The target is a MaoC-like domain-containing protein from unclassified Flavobacteriaceae.

Target sequence: MRNMGTQKPHKSIFKNISDMESALGKELGLTPWSIMDQKRINSFAKTTQDEQWIHIDEKRCVKESPYKHTIAHGFLMLSMCSKIMYDTYEIKQSSMAINYGLDKVRFPNATKAGSKYRGRVSLADFKVIPNGAKYKLNVIIELEGHEKPACVAEFLALAYN

Starting minibinder sequence: DEEAERIVRLLEEAFEDGYEYVYLIYDPETGRRLVVPVSEEEYNSMTKDELEDLVLERAEEKR

A model of the two together, with the target as the first chain:
Amino acid sequence: MRNMGTQKPHKSIFKNISDMESALGKELGLTPWSIMDQKRINSFAKTTQDEQWIHIDEKRCVKESPYKHTIAHGFLMLSMCSKIMYDTYEIKQSSMAINYGLDKVRFPNATKAGSKYRGRVSLADFKVIPNGAKYKLNVIIELEGHEKPACVAEFLALAYN
Amino acid sequence: DEEAERIVRLLEEAFEDGYEYVYLIYDPETGRRLVVPVSEEEYNSMTKDELEDLVLERAEEKR
Repeated sequence: MRNMGTQKPHKSIFKNISDMESALGKELGLTPWSIMDQKRINSFAKTTQDEQWIHIDEKRCVKESPYKHTIAHGFLMLSMCSKIMYDTYEIKQSSMAINYGLDKVRFPNATKAGSKYRGRVSLADFKVIPNGAKYKLNVIIELEGHEKPACVAEFLALAYN
Repeated sequence: DEEAERIVRLLEEAFEDGYEYVYLIYDPETGRRLVVPVSEEEYNSMTKDELEDLVLERAEEKR
């Protein structure tokens, strides 16, 4: 159910890659609440050419959608993880960091337009490699007033010295 | 654990004092996290790199 972690926004800064290892199993950061507004949903719909009525047709959604609202694309919420990671941690002395994949992604709850969301990031795995590290981030997008998150994602990353 | 509870308390204290921008810095020698708040003026007047350098400098002072 709900994580027992802090409710206060914060961001971790690691001087170097090796310092990050000590954060294994710990929360790295929490973003402030942001609003997922209809304008952003419409822009994402146009860009991805996924203009299904459940995302963009407000009048139809009131009448016909089980949510009685337009909702964000699941992939839009996943896409926000990039900004969320940028806002929750940083490795200063790293020449390059790459998000190269995901192990799992789930969308337990729909995000109605106008909802407040925030990202919670923790370090789930860390492995030293030649000239750097491989690590895994658990990213959870929480929705204000809801027990179920909008997105749960396990990101795979590489950082090089 | 004790470290996680300590961080929650320090974050709550910083926000009660009016800070909205709080950073955590890991101390590799102790394994502890240092809580470094910055003012809204600092946050808005500095580049990202300048601000993060300031945060790291303040973390050294707190050791």

Every structure and binding outcome described here was predicted by computation rather than measured.

We begin with L24D, in the binder's first strand, which was predicted to be deleterious. Neither the starting sequence nor this variant could be placed reliably on the target, so no contacts explained the result.

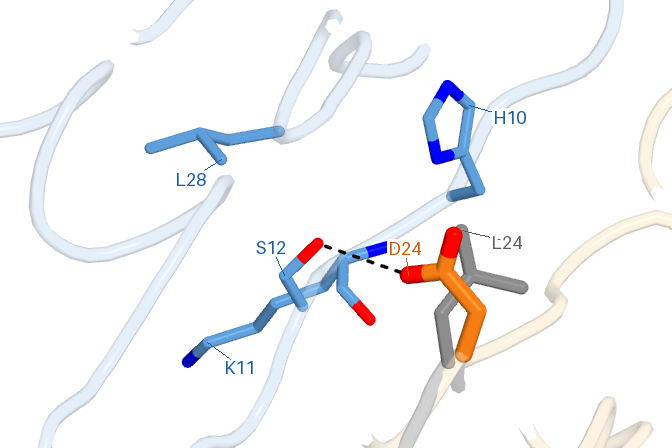
Binder mutation L24D, with the old side chain in gray, the new one in orange, and target residues H10, K11, S12 and L28 in blue. Dashes in these pictures mark polar contacts in a single prediction; some don't hold up in repeat predictions, and the text doesn't count them.

One position earlier, Y23K was predicted to be neutral. The lysine formed hydrogen bonds to target H10, S12 and the backbone of L28, but these brought no overall gain, and the starting design remained the parent sequence.

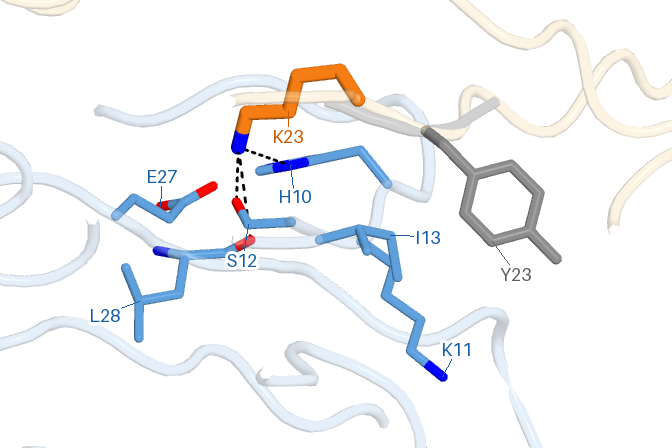
Y23K with target residues H10, K11, S12 and L28.

L11M/F15Q/L56E/E60I, spread over the first and third helices, left predicted affinity about the same. The variant had no well-defined binding mode to interpret and was set aside.

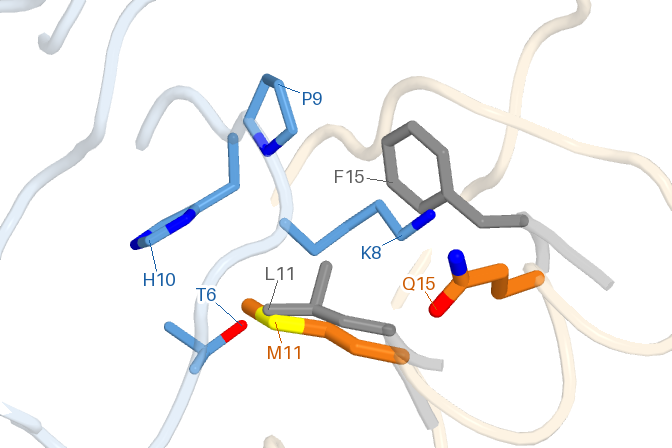
L11M and F15Q with target residues T6, K8, P9 and H10.

L24V made the design more likely to bind, by the model. Where the leucine version had found no settled position, the valine lay against target H10 and its backbone formed hydrogen bonds with the backbones of target K11 and I13, as neighboring strands do in a sheet. Valine is small, branches close to the backbone and favors strands, which may have suited this pairing. The variant became the parent sequence.

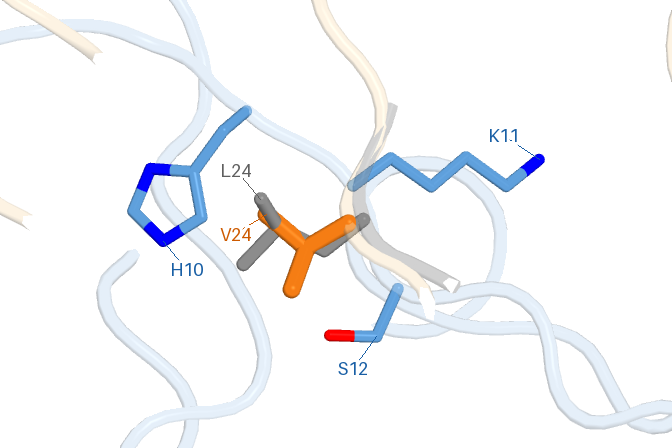
L24V with target residues H10, K11 and S12.

L11W/K48Y was predicted to be severely damaging. In the parent sequence, binder L11 rested against target T6, K8 and H10, while binder K48, in the third helix, made a hydrogen bond to target Y86 and a salt bridge to target E90. The variant no longer docked reliably. Crowding by tryptophan or loss of the lysine's charge could have been responsible.

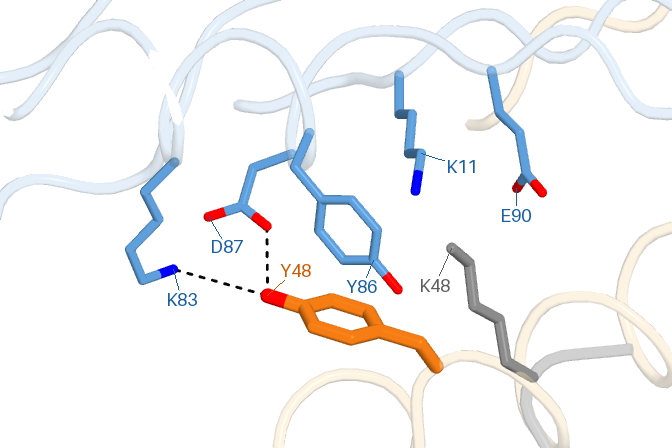
K48Y with target residues Y86, D87 and E90.

With P28K/R33K/K48D/E52W, predicted affinity decreased sharply, and the binding mode became uncertain. Binder P28, in a loop, and R33, in the second strand, had only grazed the target. The other mutations removed the binder's salt-bridge partners for target E90 and K92, and K48D put a negative charge where it might repel E90. They were plausible causes, though neither was tested alone.

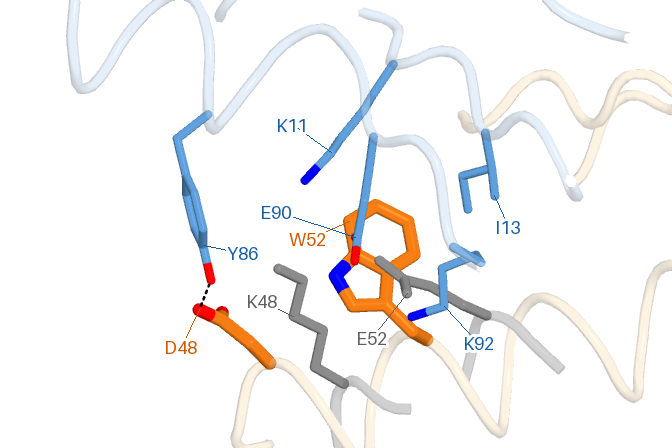
E52W and K48D with target residues I13, Y86, E90 and K92.

E12I, in the first helix, was predicted to be strongly deleterious. The glutamate had lain against target K8, and with isoleucine no dependable complex emerged. An acidic residue may have suited the neighborhood of that lysine, but so modest a contact did not explain the size of the loss.

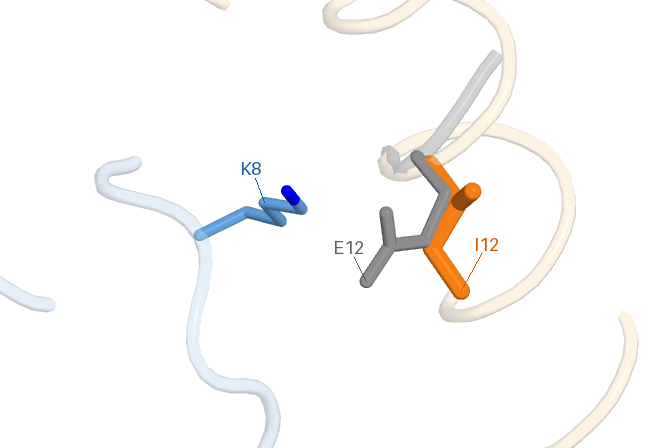
E12I with target residue K8.

The L11T/P28Y variant was less likely to bind, by the model, and lacked a clear position on the target. Threonine is shorter and more polar than leucine and may have covered target T6, K8 and H10 less well. The loop mutation, near target D19, could also have contributed.

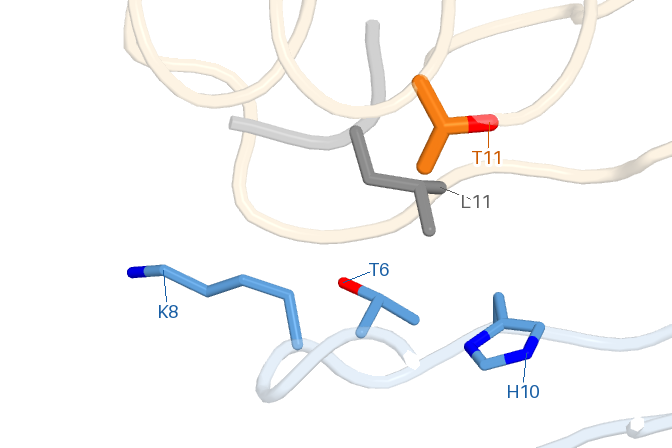
L11T with target residues T6, K8 and H10.

I25V, in the first strand, increased predicted affinity. The isoleucine had pressed against target I13, whereas the valine hardly reached it, and binder V55 from the third helix now met I13. Trimming a methyl group may have let strand and helix settle better around this hydrophobic side chain. I25V joined L24V in the parent sequence.

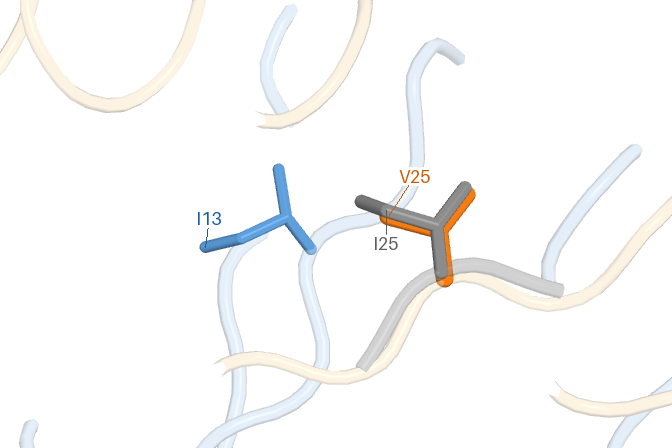
I25V with target residue I13.

Y23W/K48Y made binding far less likely, by the model. Binder Y23 had lain across target K11 and I13, and binder K48 had paired with target E90. The variant could not be placed with confidence, perhaps because the larger ring fitted poorly, the salt bridge was gone, or both.

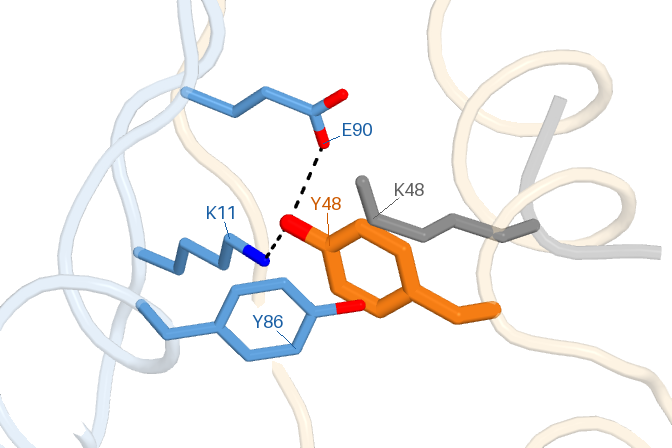
K48Y with target residues K11, Y86 and E90.

F15Y/E52P was predicted to be beneficial. In the first helix, tyrosine kept phenylalanine's contacts with target K8 and P9 and added a hydrogen bond to the P9 backbone. Proline at binder position 52 made only glancing contacts and gave up the salt bridge to target K92, but it also removed a negative charge from beside target E90. Binder K48 and D49 lost their salt bridges too. The new hydrogen bond or the relief of repulsion may have outweighed these losses, and both mutations were carried forward.

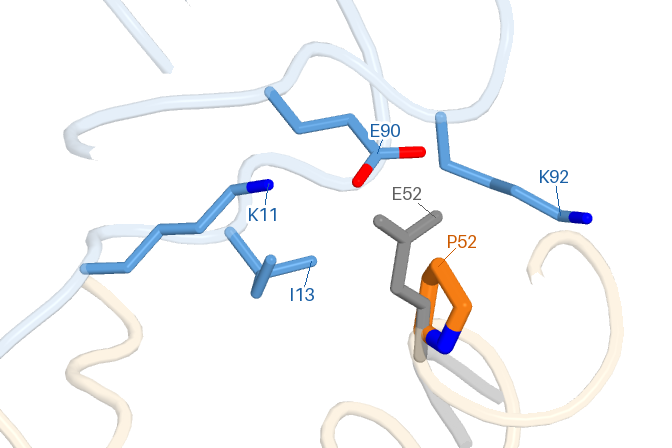
E52P with target residues I13, E90 and K92.

For L11F/R33H/P52K/V55H, predicted affinity fell steeply and no reliable complex remained. Rings replaced binder L11, which had contacted target T6 and H10, and binder V55, which had contacted target I13. Either might have spoiled the fit, and the new lysine might have been repelled by target K92. These effects could not be separated.

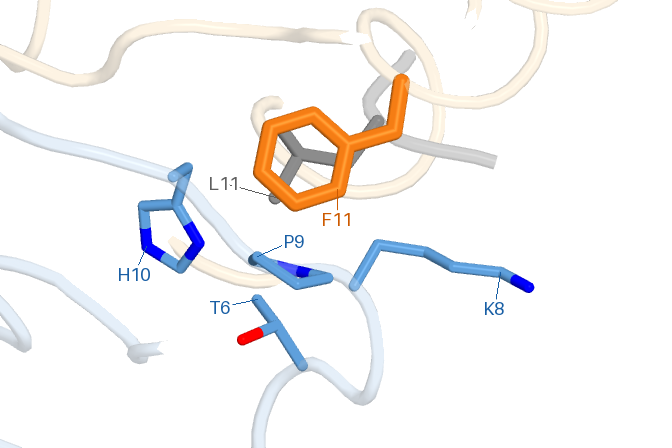
L11F, with the variant overlaid on the parent's pose, beside target residues T6, K8, P9 and H10.

Y23N/G31Y was predicted to be highly damaging, and the binder's placement became uncertain. Asparagine probably could not cover target K11 and I13 as tyrosine had. Meanwhile, a large ring replaced a second-strand glycine that had just brushed target S22 and K26, which may have caused crowding or strained the binder's fold.

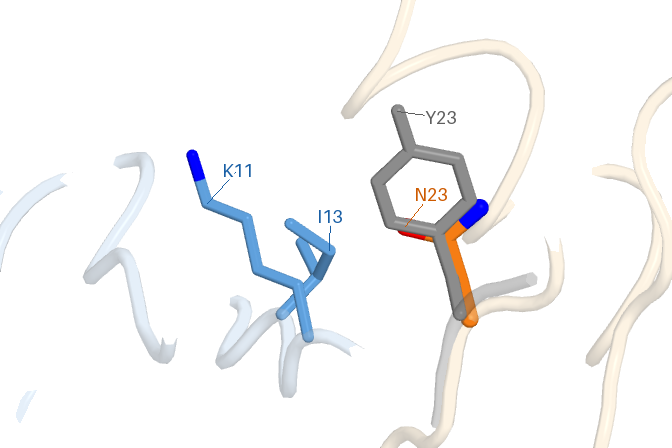
Y23N, with the variant overlaid on the parent's pose, beside target residues K11 and I13.

V8I/P28T/R33Q/K48E decreased predicted affinity. Binder positions 8 and 28 kept their contacts with target T6 and D19, respectively, and position 33 stayed peripheral. The new glutamate at position 48 lightly touched target E90, a possibly unfavorable meeting of like charges, but the contacts changed too little to establish a cause.

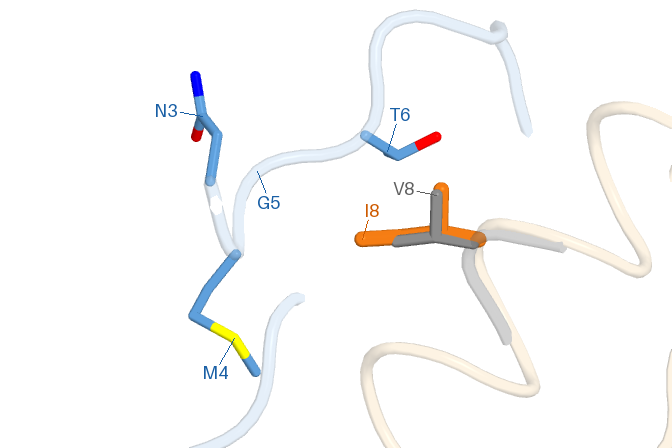
V8I with target residues N3, M4, G5 and T6.

K48R was predicted to be tolerated. The lysine had only skimmed target Y86, while arginine kept the positive charge, lay against that tyrosine and formed a hydrogen bond to it. The closer contact brought no computed advantage, so the parent sequence kept its lysine.

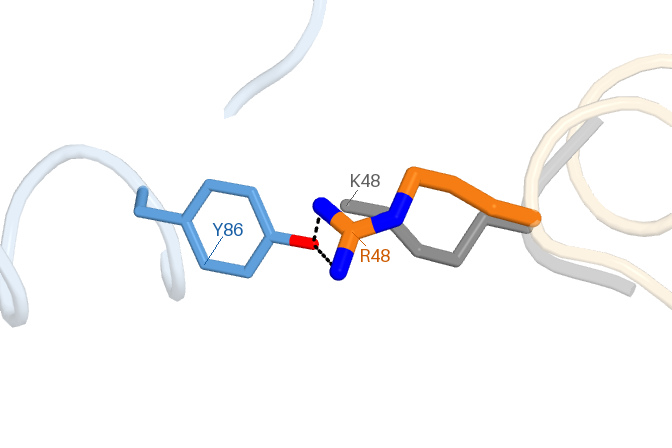
K48R with target residue Y86.

A4D/K48R was about as likely to bind as the parent sequence, by the model. The arginine behaved as before. In the first helix, aspartate replaced an alanine with no consistent target contact and formed a salt bridge to target K26, as did binder D1. Binder R33 also came close to that lysine, so repulsion may have offset the gain. The variant was not kept.

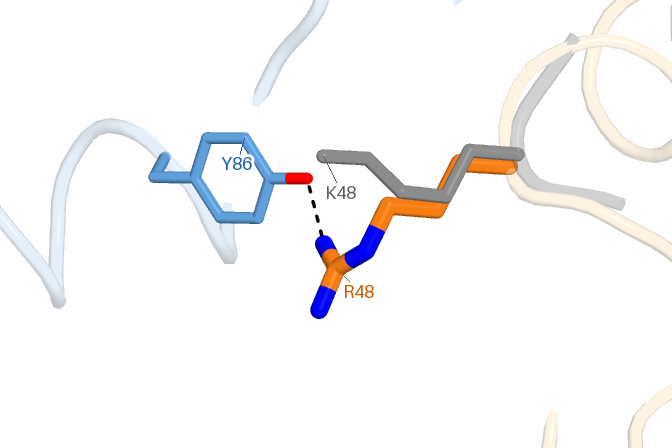
K48R, from the A4D/K48R variant, with target residue Y86.

A4D/Y15E/P28G/P52I was predicted to be advantageous. Binder D4 contacted target M4 and paired with target K26. Binder E15 traded tyrosine's contacts with target P9 for a salt bridge to target K8, and glycine loosened the loop's contact with target D19. Isoleucine at binder position 52 nestled against target I13, E90 and K92, which proline had hardly reached. Better charge matching and fuller packing may both have helped, although A4D had shown no benefit in the preceding variant. All four mutations entered the parent sequence.

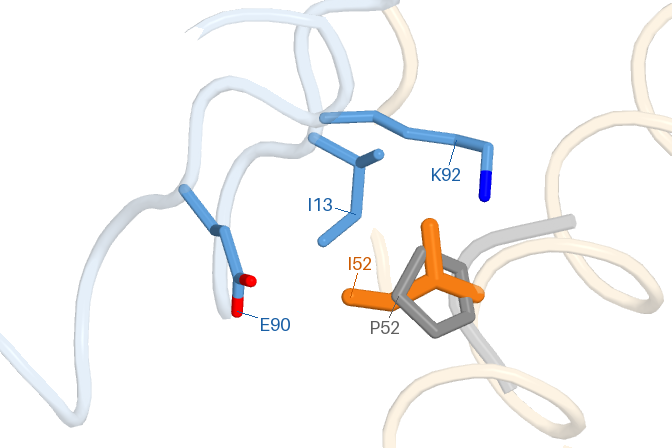
P52I with target residues I13, E90 and K92.

V24Y greatly decreased predicted affinity. Tyrosine preserved both the contact with target H10 and the backbone pairing with target K11 and I13. However, binder L11 lost touch with target K8 and H10, binder Y26 left target S22, and binder K48 approached the like-charged target K11. The bulky ring seemed to be accommodated at the expense of the surrounding interface.

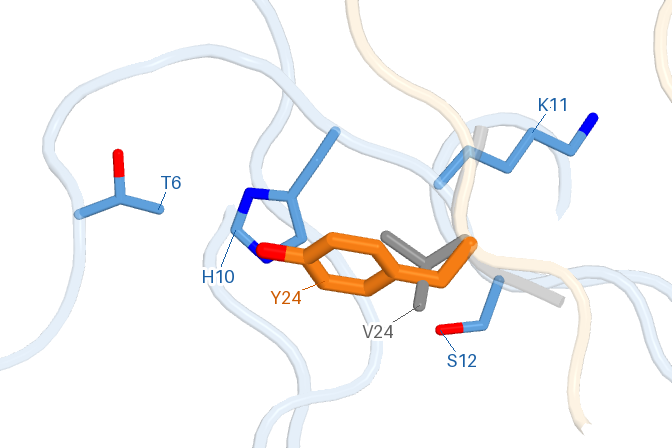
V24Y with target residues T6, H10, K11 and S12.

E15W was predicted to be deleterious. Tryptophan still lay against target K8 but could not form glutamate's salt bridge, and that lysine also lost its contact with binder L11 and its hydrogen bond to the backbone of binder Y19. This suggested that an opposite charge served better here than a large aromatic surface.

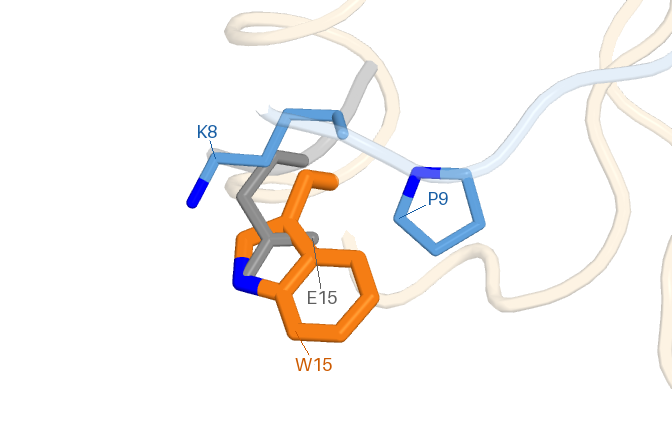
E15W with target residues K8 and P9.

The best design therefore carried A4D/F15E/L24V/I25V/P28G/E52I relative to the start. By the model, it was far more likely to bind than the starting sequence, and its interface was predicted with confidence.

Final minibinder sequence: DEEDERIVRLLEEAEEDGYEYVYVVYDGETGRRLVVPVSEEEYNSMTKDELIDLVLERAEEKR

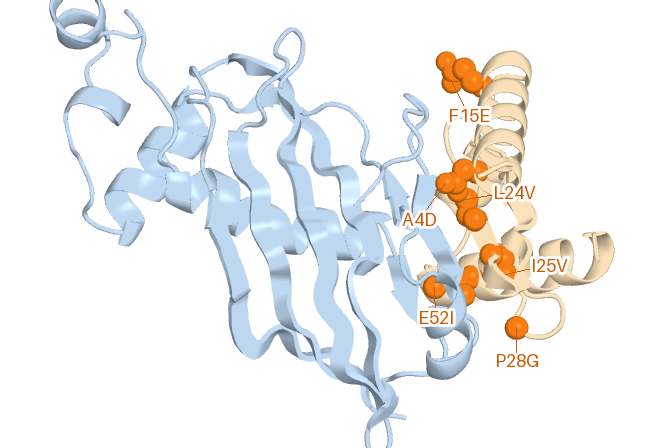
The whole final complex, with the target in pale blue, the binder in pale orange, and side chains that differ from the start as orange spheres.

So what did this target want from a binder? At the center, the predictions favored a strand whose backbone, at binder positions 22, 24 and 26, paired with target K11 and I13. The clearest evidence was for compact side chains along it: valine did better than leucine, aspartate or tyrosine at position 24, and better than isoleucine at position 25. On either side, binder Y23 covered target K11 and I13, and binder Y26 lay against target S12, F14, S22 and A23.

Around that strand, the predictions favored aliphatic packing bordered by complementary charges. In the first helix, binder I7 and V8 met target M4, binder L11 met target T6, K8 and H10, and binder E15 and D4 paired with target K8 and K26, respectively, the evidence being firmer for E15. In the third helix, the uncharged I52 and L56 covered target I13 and K92, binder D53 paired with target K92, and either lysine or arginine suited binder position 48, near target Y86 and E90.

The predictions argued directly against a bulky or acidic residue at binder position 24, isoleucine in place of E12, and tryptophan in place of E15. With less certainty, because those mutations came in groups, they also disfavored rings or threonine at position 11, tryptophan or asparagine at position 23, and loss of the positive charge at position 48.